# Minibinder variants against UDP-3-O-(3-hydroxymyristoyl) glucosamine N-acyltransferase

The target was UDP-3-O-(3-hydroxymyristoyl) glucosamine N-acyltransferase from Comamonadaceae.

Target sequence: MSGAVKWAVGAGAQLERAFHGWAGVAAGGPVVRVPIRQGAGYEFDFADVDALDSAAGSAFAAFDERFGNFKRLELMAALLERGFKLPPFISPQAWVEPEVRVETNAFVGAGASVGHGSRIGYNSALLPGVRLGCGVVLGPSCWLEPGVVVGDGARIGAHCTLRSGVIVAPGVRVGRSCELGWPQRYGQDVAAKTIFDCRYDAPIFTYEG

Starting 66-residue minibinder: MVTITHDGRDYEVPDDDFEDQINPASKGASKVRAPDDSDDPDRLRDTLIRVRPTADGLDVKLLYID

Here is the predicted structure of the unmutated complex.
Amino acid sequence: MSGAVKWAVGAGAQLERAFHGWAGVAAGGPVVRVPIRQGAGYEFDFADVDALDSAAGSAFAAFDERFGNFKRLELMAALLERGFKLPPFISPQAWVEPEVRVETNAFVGAGASVGHGSRIGYNSALLPGVRLGCGVVLGPSCWLEPGVVVGDGARIGAHCTLRSGVIVAPGVRVGRSCELGWPQRYGQDVAAKTIFDCRYDAPIFTYEG
Amino acid sequence: MVTITHDGRDYEVPDDDFEDQINPASKGASKVRAPDDSDDPDRLRDTLIRVRPTADGLDVKLLYID
């Protein structure tokens, strides 16, 4: 009946994961889906969001990894600009050890585990079953698919996408804007802007110039 | 680092982050520490700085996230 509203704003499977996740932890207040449409050129239509009173609750930007996770960041920023607070989602079925920081609009899915002292940057998504070791630093706007394992002390740069089957060895540093799409163990540092696409047998470097 | 001046205060943004912000395809943002709108001007909060090009310079916006 009474209680602050939680608006899950977004699209697709991440919208559904966020809606159902928040519905499982929101005591006393409604959890509402706010699907967001895109026009030609992929711009968001904010009409339904603009009808909401940001003072009546909080929101969560629930969007996938498209365009190096920049579309989810765009959505997150648009909600912040409109005055919404965006607390992170941490599933009650996740194991999050002491001294972990989970930042604004981050998603920690059911069955995930996060070892002590790790930091999950804003807008990053640990999909169900992801395992982070201790002392891991995960940068903002990352997307880690189910079953990804990140070893103790590894550092992952902003806007990285780690696909199912990826294991990042302890202490490994992955630079920003990487896509780890080969389902394997990555035992050495990965330079920024490197793409391991399973359709190719060598990494792709996305340098300008 | 790129130095961005907004309302008399300088913010340091890594070069790659700045490129993502001015690129119309990515529309990025970066985390900085900035004063909020509270009565305590010495209080610094985690904030997204969002920089966009305009015809006569840069549009800079701060979006508090903590």

All structures and binding changes described here were predicted by computation, not measured.

## The binder's loops and helix

Step 1 assessed I65N, and the binder was predicted to fall far short of the starting design, which remained the running best. The binder's Ile65, in the C-terminal loop, had rested against target Leu80, Thr104 and Tyr122, with a backbone hydrogen bond to Thr104. With asparagine, the binder could not be placed reliably on the target. A polar amide probably suited these largely nonpolar neighbours poorly.

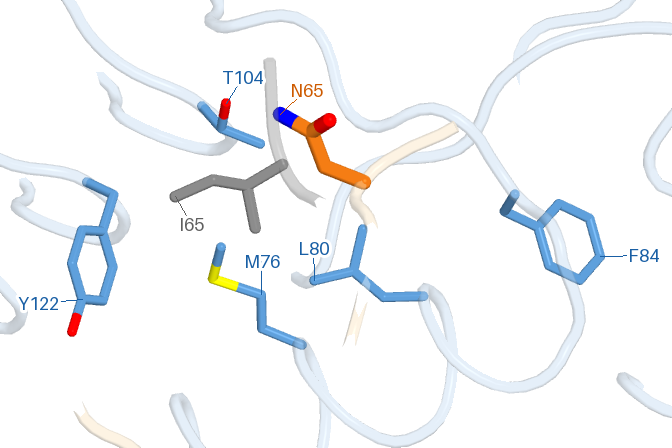
I65N laid onto the earlier pose near target Leu80, Thr104 and Tyr122, with the old side chain gray, the new one orange and target residues blue. Each close-up shows one of several predicted models, with close polar atoms joined by dashes; the text follows the consensus of the predictions, so the two can differ.

In step 2, the S26T variant bound more favorably than the running best in the modelled complex, and the mutation was carried forward. Both serine and threonine at this binder loop position lay against Phe70, on a target helix. Threonine keeps the hydroxyl and adds a methyl group, which may have covered the aromatic ring better.

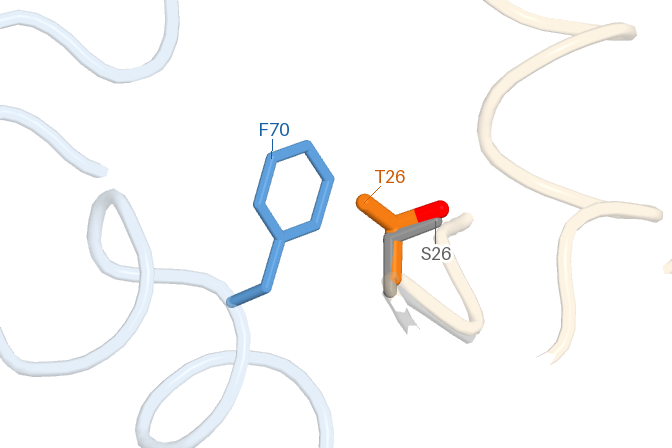
S26T beside target Phe70.

In step 3, I65Q appeared highly detrimental to predicted binding. In the running best, Ile65 touched target Leu80 and Thr104 and kept its backbone hydrogen bond, whereas the variant had no dependable bound position. Glutamine reaches farther than asparagine, so extra length apparently could not make up for a polar tip.

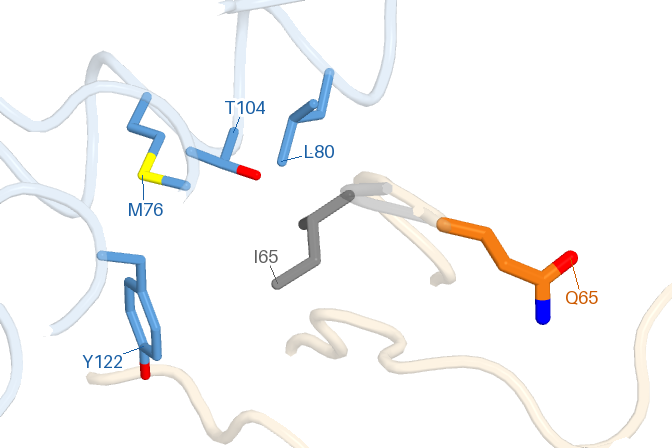
I65Q laid onto the earlier pose near target Met76, Leu80, Thr104 and Tyr122.

Step 4 introduced D17R and G28H together, and computed affinity worsened sharply. Asp17, in the binder's helix, had formed a salt bridge with target Arg176, while the binder's loop residue Gly28 had only grazed target Phe70 and Leu73. No trustworthy complex emerged. Arginine could have repelled Arg176 and histidine could have crowded the loop, but this step did not separate the two effects.

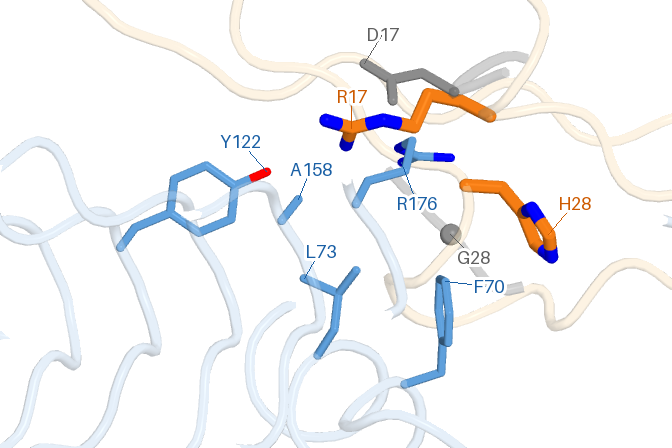
D17R and G28H laid onto the earlier pose near target Phe70, Leu73 and Arg176.

Predicted binding, given I65V in step 5, dropped steeply. Where the binder's Ile65 had met target Leu80 and Thr104, valine left the whole docking arrangement uncertain. Valine is nonpolar and branched like isoleucine but has one carbon fewer, which suggested that this site needed reach as well as hydrophobicity.

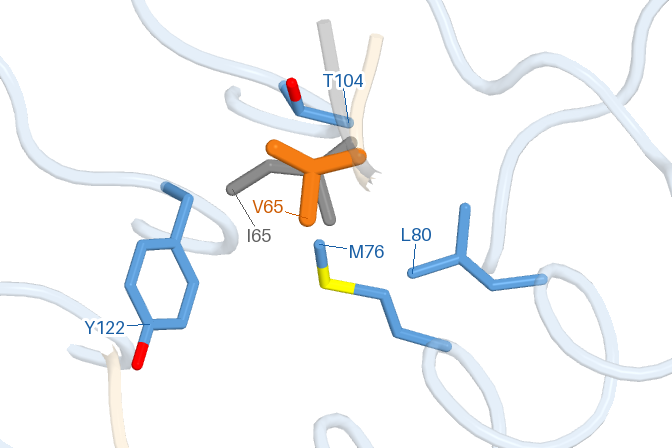
I65V with target Met76, Leu80, Thr104 and Tyr122.

With G28I and L48F in place in step 6, the binder was predicted to underperform the running best by a wide margin. Its Gly28 had brushed target Phe70 and Leu73, and its Leu48, on strand 4, had leaned against target Tyr122. The variant's placement was too uncertain to assign new contacts. Both mutations added bulk, and either might have spoiled the fit.

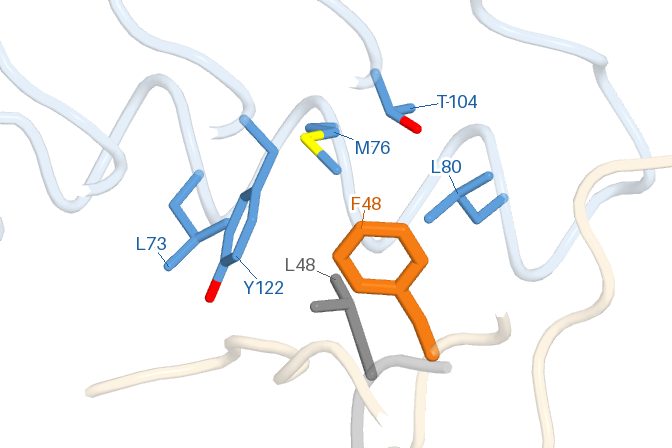
L48F with target Leu73, Met76, Leu80, Thr104 and Tyr122.

Step 7 assessed T26W with G28M, and the modelled binder did far worse than the running best. The binder's Thr26 had sat against target Phe70, with Gly28 skimming the same residue and target Leu73. The variant found no convincing way to dock. Two large side chains may have been more than this loop could accommodate, although neither could be blamed individually.

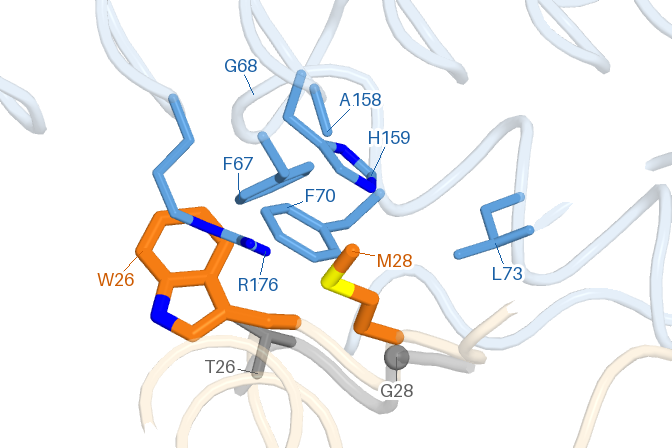
T26W and G28M with target residues including Phe67, Phe70 and Leu73.

In step 8, the I65M variant bound far more favorably in the modelled complex and became the running best, now carrying S26T and I65M. The binder's Met65 kept the contact and backbone hydrogen bond with target Thr104, but lay against target Tyr122 in place of Leu80. The binder's Leu48 also gained a contact with target Ala77.

Methionine is long, nonpolar and unbranched, and its sulfur often sits well beside aromatic rings. A need for nonpolar reach, helped by flexibility, would fit every residue tried here: valine was too short, the amides were too polar, and isoleucine was less adaptable.

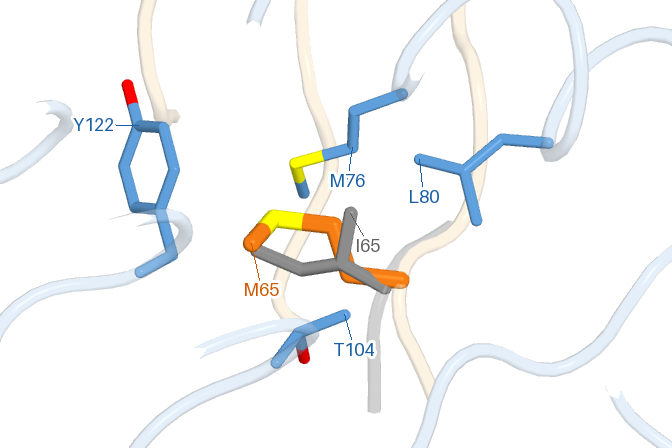
I65M with target Met76, Leu80, Thr104 and Tyr122.

## Around target Arg176, Phe70 and Tyr122

In step 9, D16E appeared inconsequential for predicted binding and was not kept. Aspartate and glutamate at this position in the binder's helix both rested against target Arg176. The negative charge was preserved, and the site seemed indifferent to the extra methylene group.

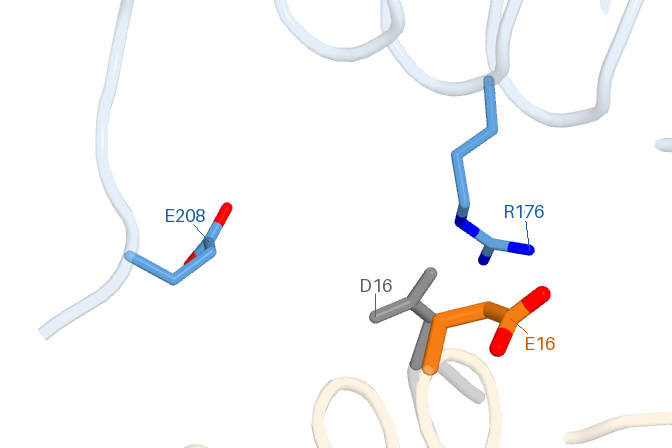
D16E with target Arg176 and Glu208.

Step 10 combined D16E with M65I, and computed affinity worsened greatly. The binder's Glu16 still met target Arg176. Its Ile65 returned to target Leu80 at the expense of Tyr122, and its Leu48 lost target Ala77. Because D16E alone had made little difference, the loss of methionine was the likely cause. The backbone hydrogen bond to target Thor104 survived, pointing to side-chain fit as methionine's advantage.

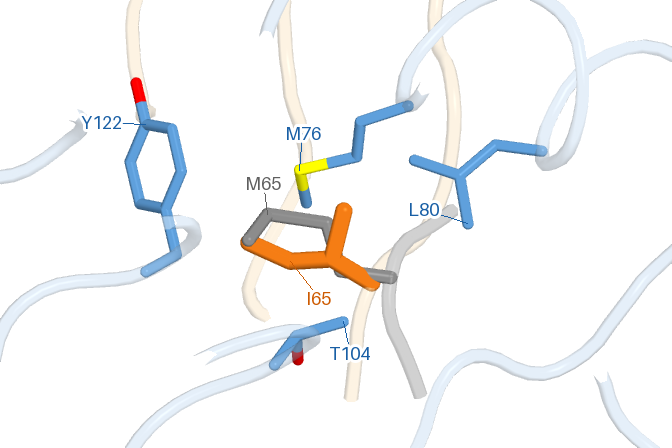
M65I with target Met76, Leu80, Thor104 and Tyr122.

Modelled binding, given G28I alone in step 11, fell a long way. The binder's Gly28 had made glancing contact with target Phe70 and Leu73, yet the larger isoleucine made no consistent target contact at all. Glycine allows backbone angles that a branched residue resists, so its value may have lain in shaping the loop.

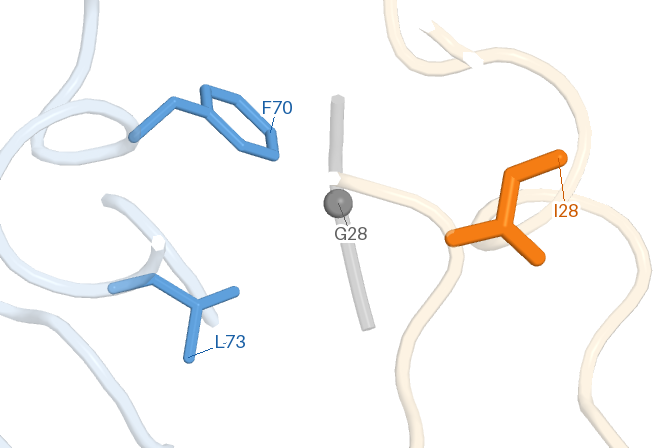
G28I beside target Phe70 and Leu73.

With S30A in place in step 12, the binder was predicted to trail far behind the running best. Serine and alanine at this position on binder strand 3 both only grazed target Tyr122, so the local contacts explained little. Elsewhere, the binder's Asp20 and Thr26 both lost target Phe70, while Asp20 gained a salt bridge with target Lys193. The serine hydroxyl may have helped hold the neighbouring loop and helix against Phe70.

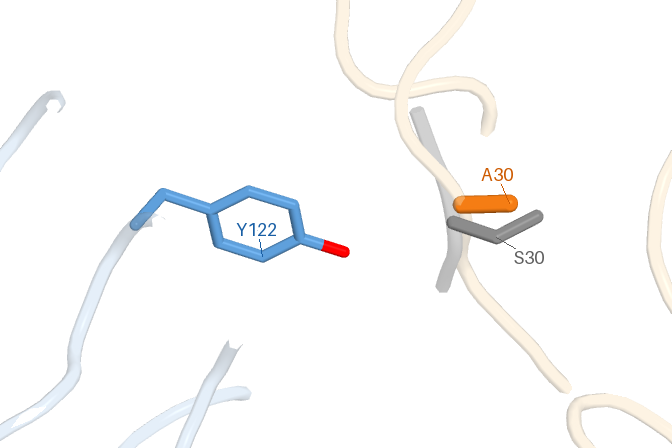
S30A beside target Tyr122.

Step 13 assessed D17P, and the binder greatly underperformed the running best in the prediction, with no reliable bound arrangement. Proline removed the charge through which the binder's Asp17 had paired with target Arg176. It also restricts the backbone and can disturb a helix, so lost charge, altered shape or both could have been responsible.

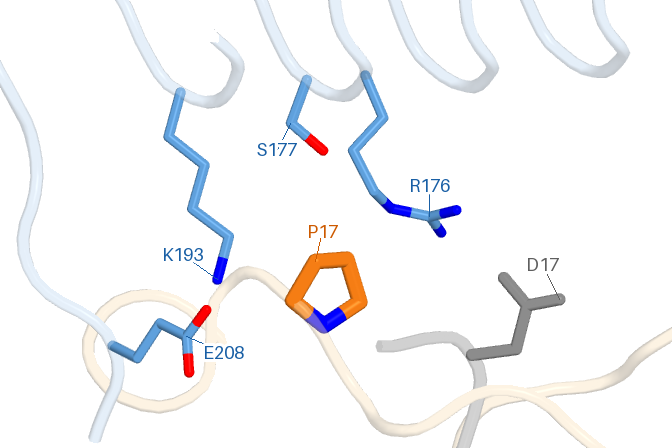
D17P laid onto the earlier pose near target Arg176, Ser177, Lys193 and Glu208.

## The strands facing target Ala77 to Glu81

In step 14, the R50S variant was computed to bind far less favorably than the running best. Arg50, on binder strand 4, had formed a salt bridge with Glu81 on the target helix, and with serine the binder's position became uncertain. A short, neutral side chain presumably offered neither the reach nor the charge to engage that helix.

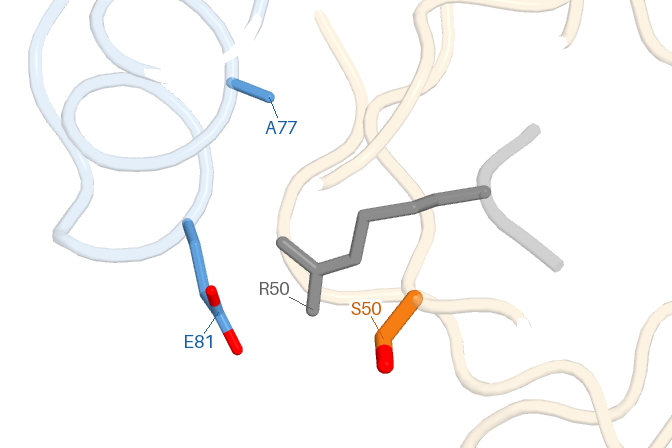
R50S laid onto the earlier pose near target Ala77 and Glu81.

In step 15, T26M together with R50I appeared detrimental to predicted binding, and the binder shifted on the target. Its residue 26 left target Phe70 for Leu73 and Glu74, while its residue 50 traded the salt bridge with target Glu81 for a faint touch on Ala77.

New contacts formed elsewhere: binder Asp16 made a backbone hydrogen bond to target Arg176, binder Ile22 met target Phe67, and binder Asn23 met target Phe70. These may have partly offset the missing salt bridge, but each mutation's share remained unclear.

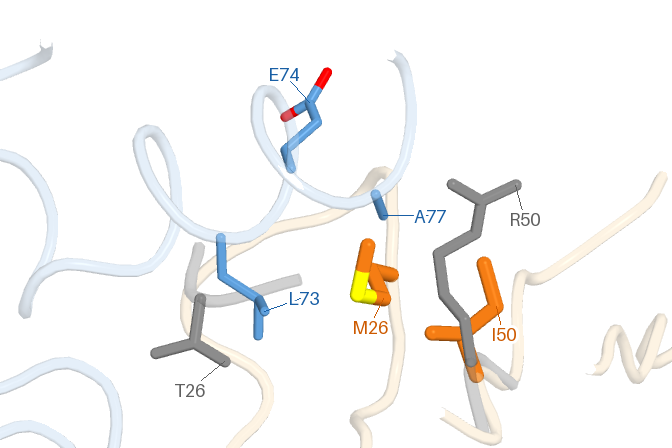
T26M and R50I near target Leu73, Glu74 and Ala77, with the old binder laid onto the new pose.

Step 16 introduced L63K, and expected affinity worsened severely. Leu63, on binder strand 5, had nestled against target Ala77, Leu80 and Glu81, whereas the lysine variant gave no credible complex. Lysine might have seemed a natural partner for Glu81, but the cost of burying a charge beside alanine and leucine probably outweighed any attraction.

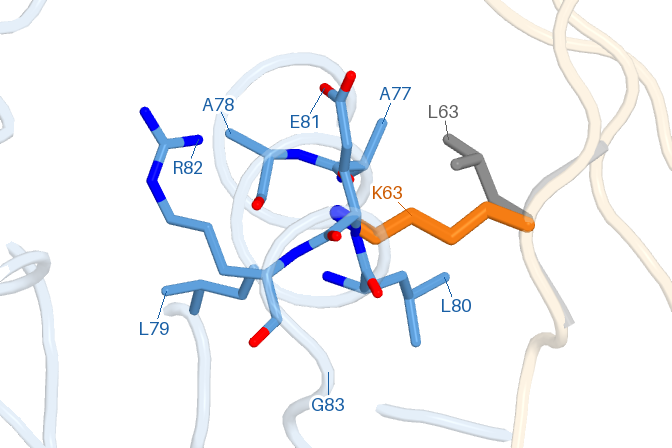
L63K laid onto the earlier pose near target residues including Ala77, Leu80 and Glu81.

## The margins of the interface

Predicted binding, given V13I and Y64P in step 17, rose, and both mutations joined the running best. Binder position 13, on strand 2, had no lasting target contact before or after. Binder position 64, on strand 5, only brushed target Leu80 as either tyrosine or proline. The contacts did not explain the gain. Isoleucine might have improved the binder's internal packing, or proline might have steadied its backbone between Leu63 and Met65, but neither was tested alone.

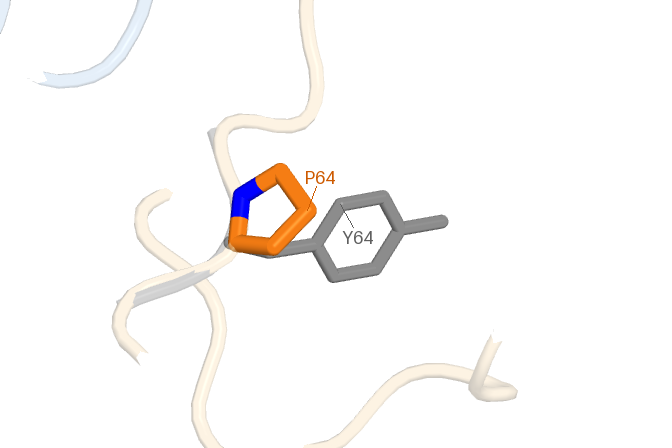
Y64P, with no target residue close enough to be drawn.

With D16L in place in step 18, the binder was predicted to underperform the running best, so Asp16 stayed. Leucine at this helix position still lay against target Arg176, but the binder's Leu63 lost its contact with target Leu80. Since glutamate had been tolerated, a negative charge near Arg176 seemed to matter more than exact side-chain length.

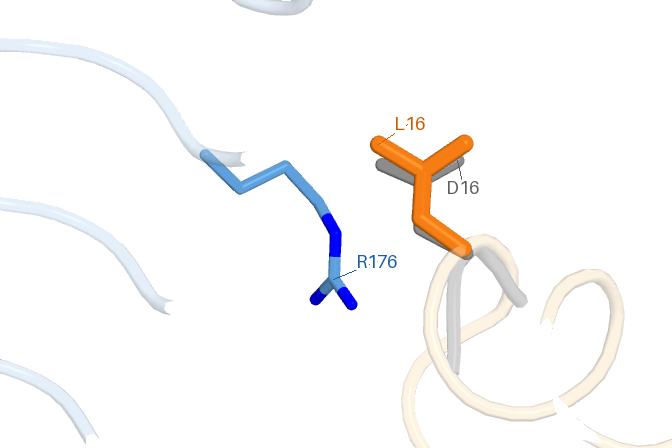
D16L beside target Arg176.

## The whole interface

The best design overall came from step 17 and carried V13I, S26T, Y64P and I65M. It was predicted to bind far better than the starting design, and its interface was modelled with confidence.

Final sequence: MVTITHDGRDYEIPDDDFEDQINPATKGASKVRAPDDSDDPDRLRDTLIRVRPTADGLDVKLLPMD

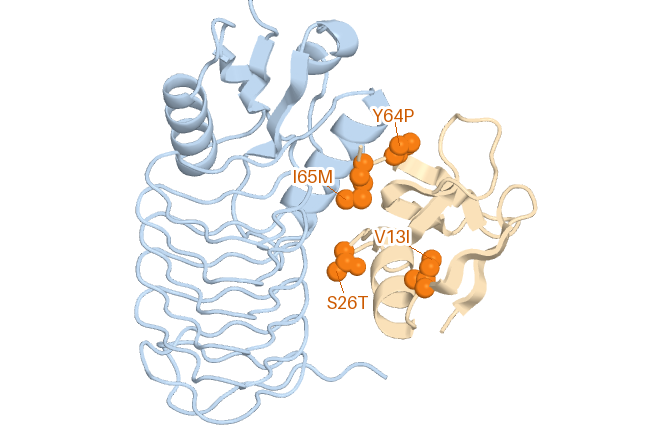
The whole final complex, with the target pale blue, the binder pale orange and the side chains that differ from the start as orange spheres.

The predictions favored a nonpolar core over target Leu73, Ala77, Leu80, Thr104 and Tyr122, supplied by the binder's Leu48, Leu63 and Met65. Position 65 did best with a long, flexible, hydrophobic side chain. In and beside the loop facing target Phe70, they favored small binder residues: threonine at 26, glycine at 28 and serine at 30.

Around that core, they favored complementary charges. The binder's acidic Asp16, Asp17 and Asp20 gathered at target Arg176, with glutamate also acceptable at 16, and its Arg50 paired with target Glu81. The final model also had salt bridges from binder Lys31 to target Glu103 and from binder Asp46 to target Arg101, although no step tested them.

On the binder, the predictions argued against short or polar residues at 65, lysine at 63, added bulk at 28 and loss of the hydroxyl at 30. They also disfavored every variant that gave up the acid at 16 or 17 or the arginine at 50.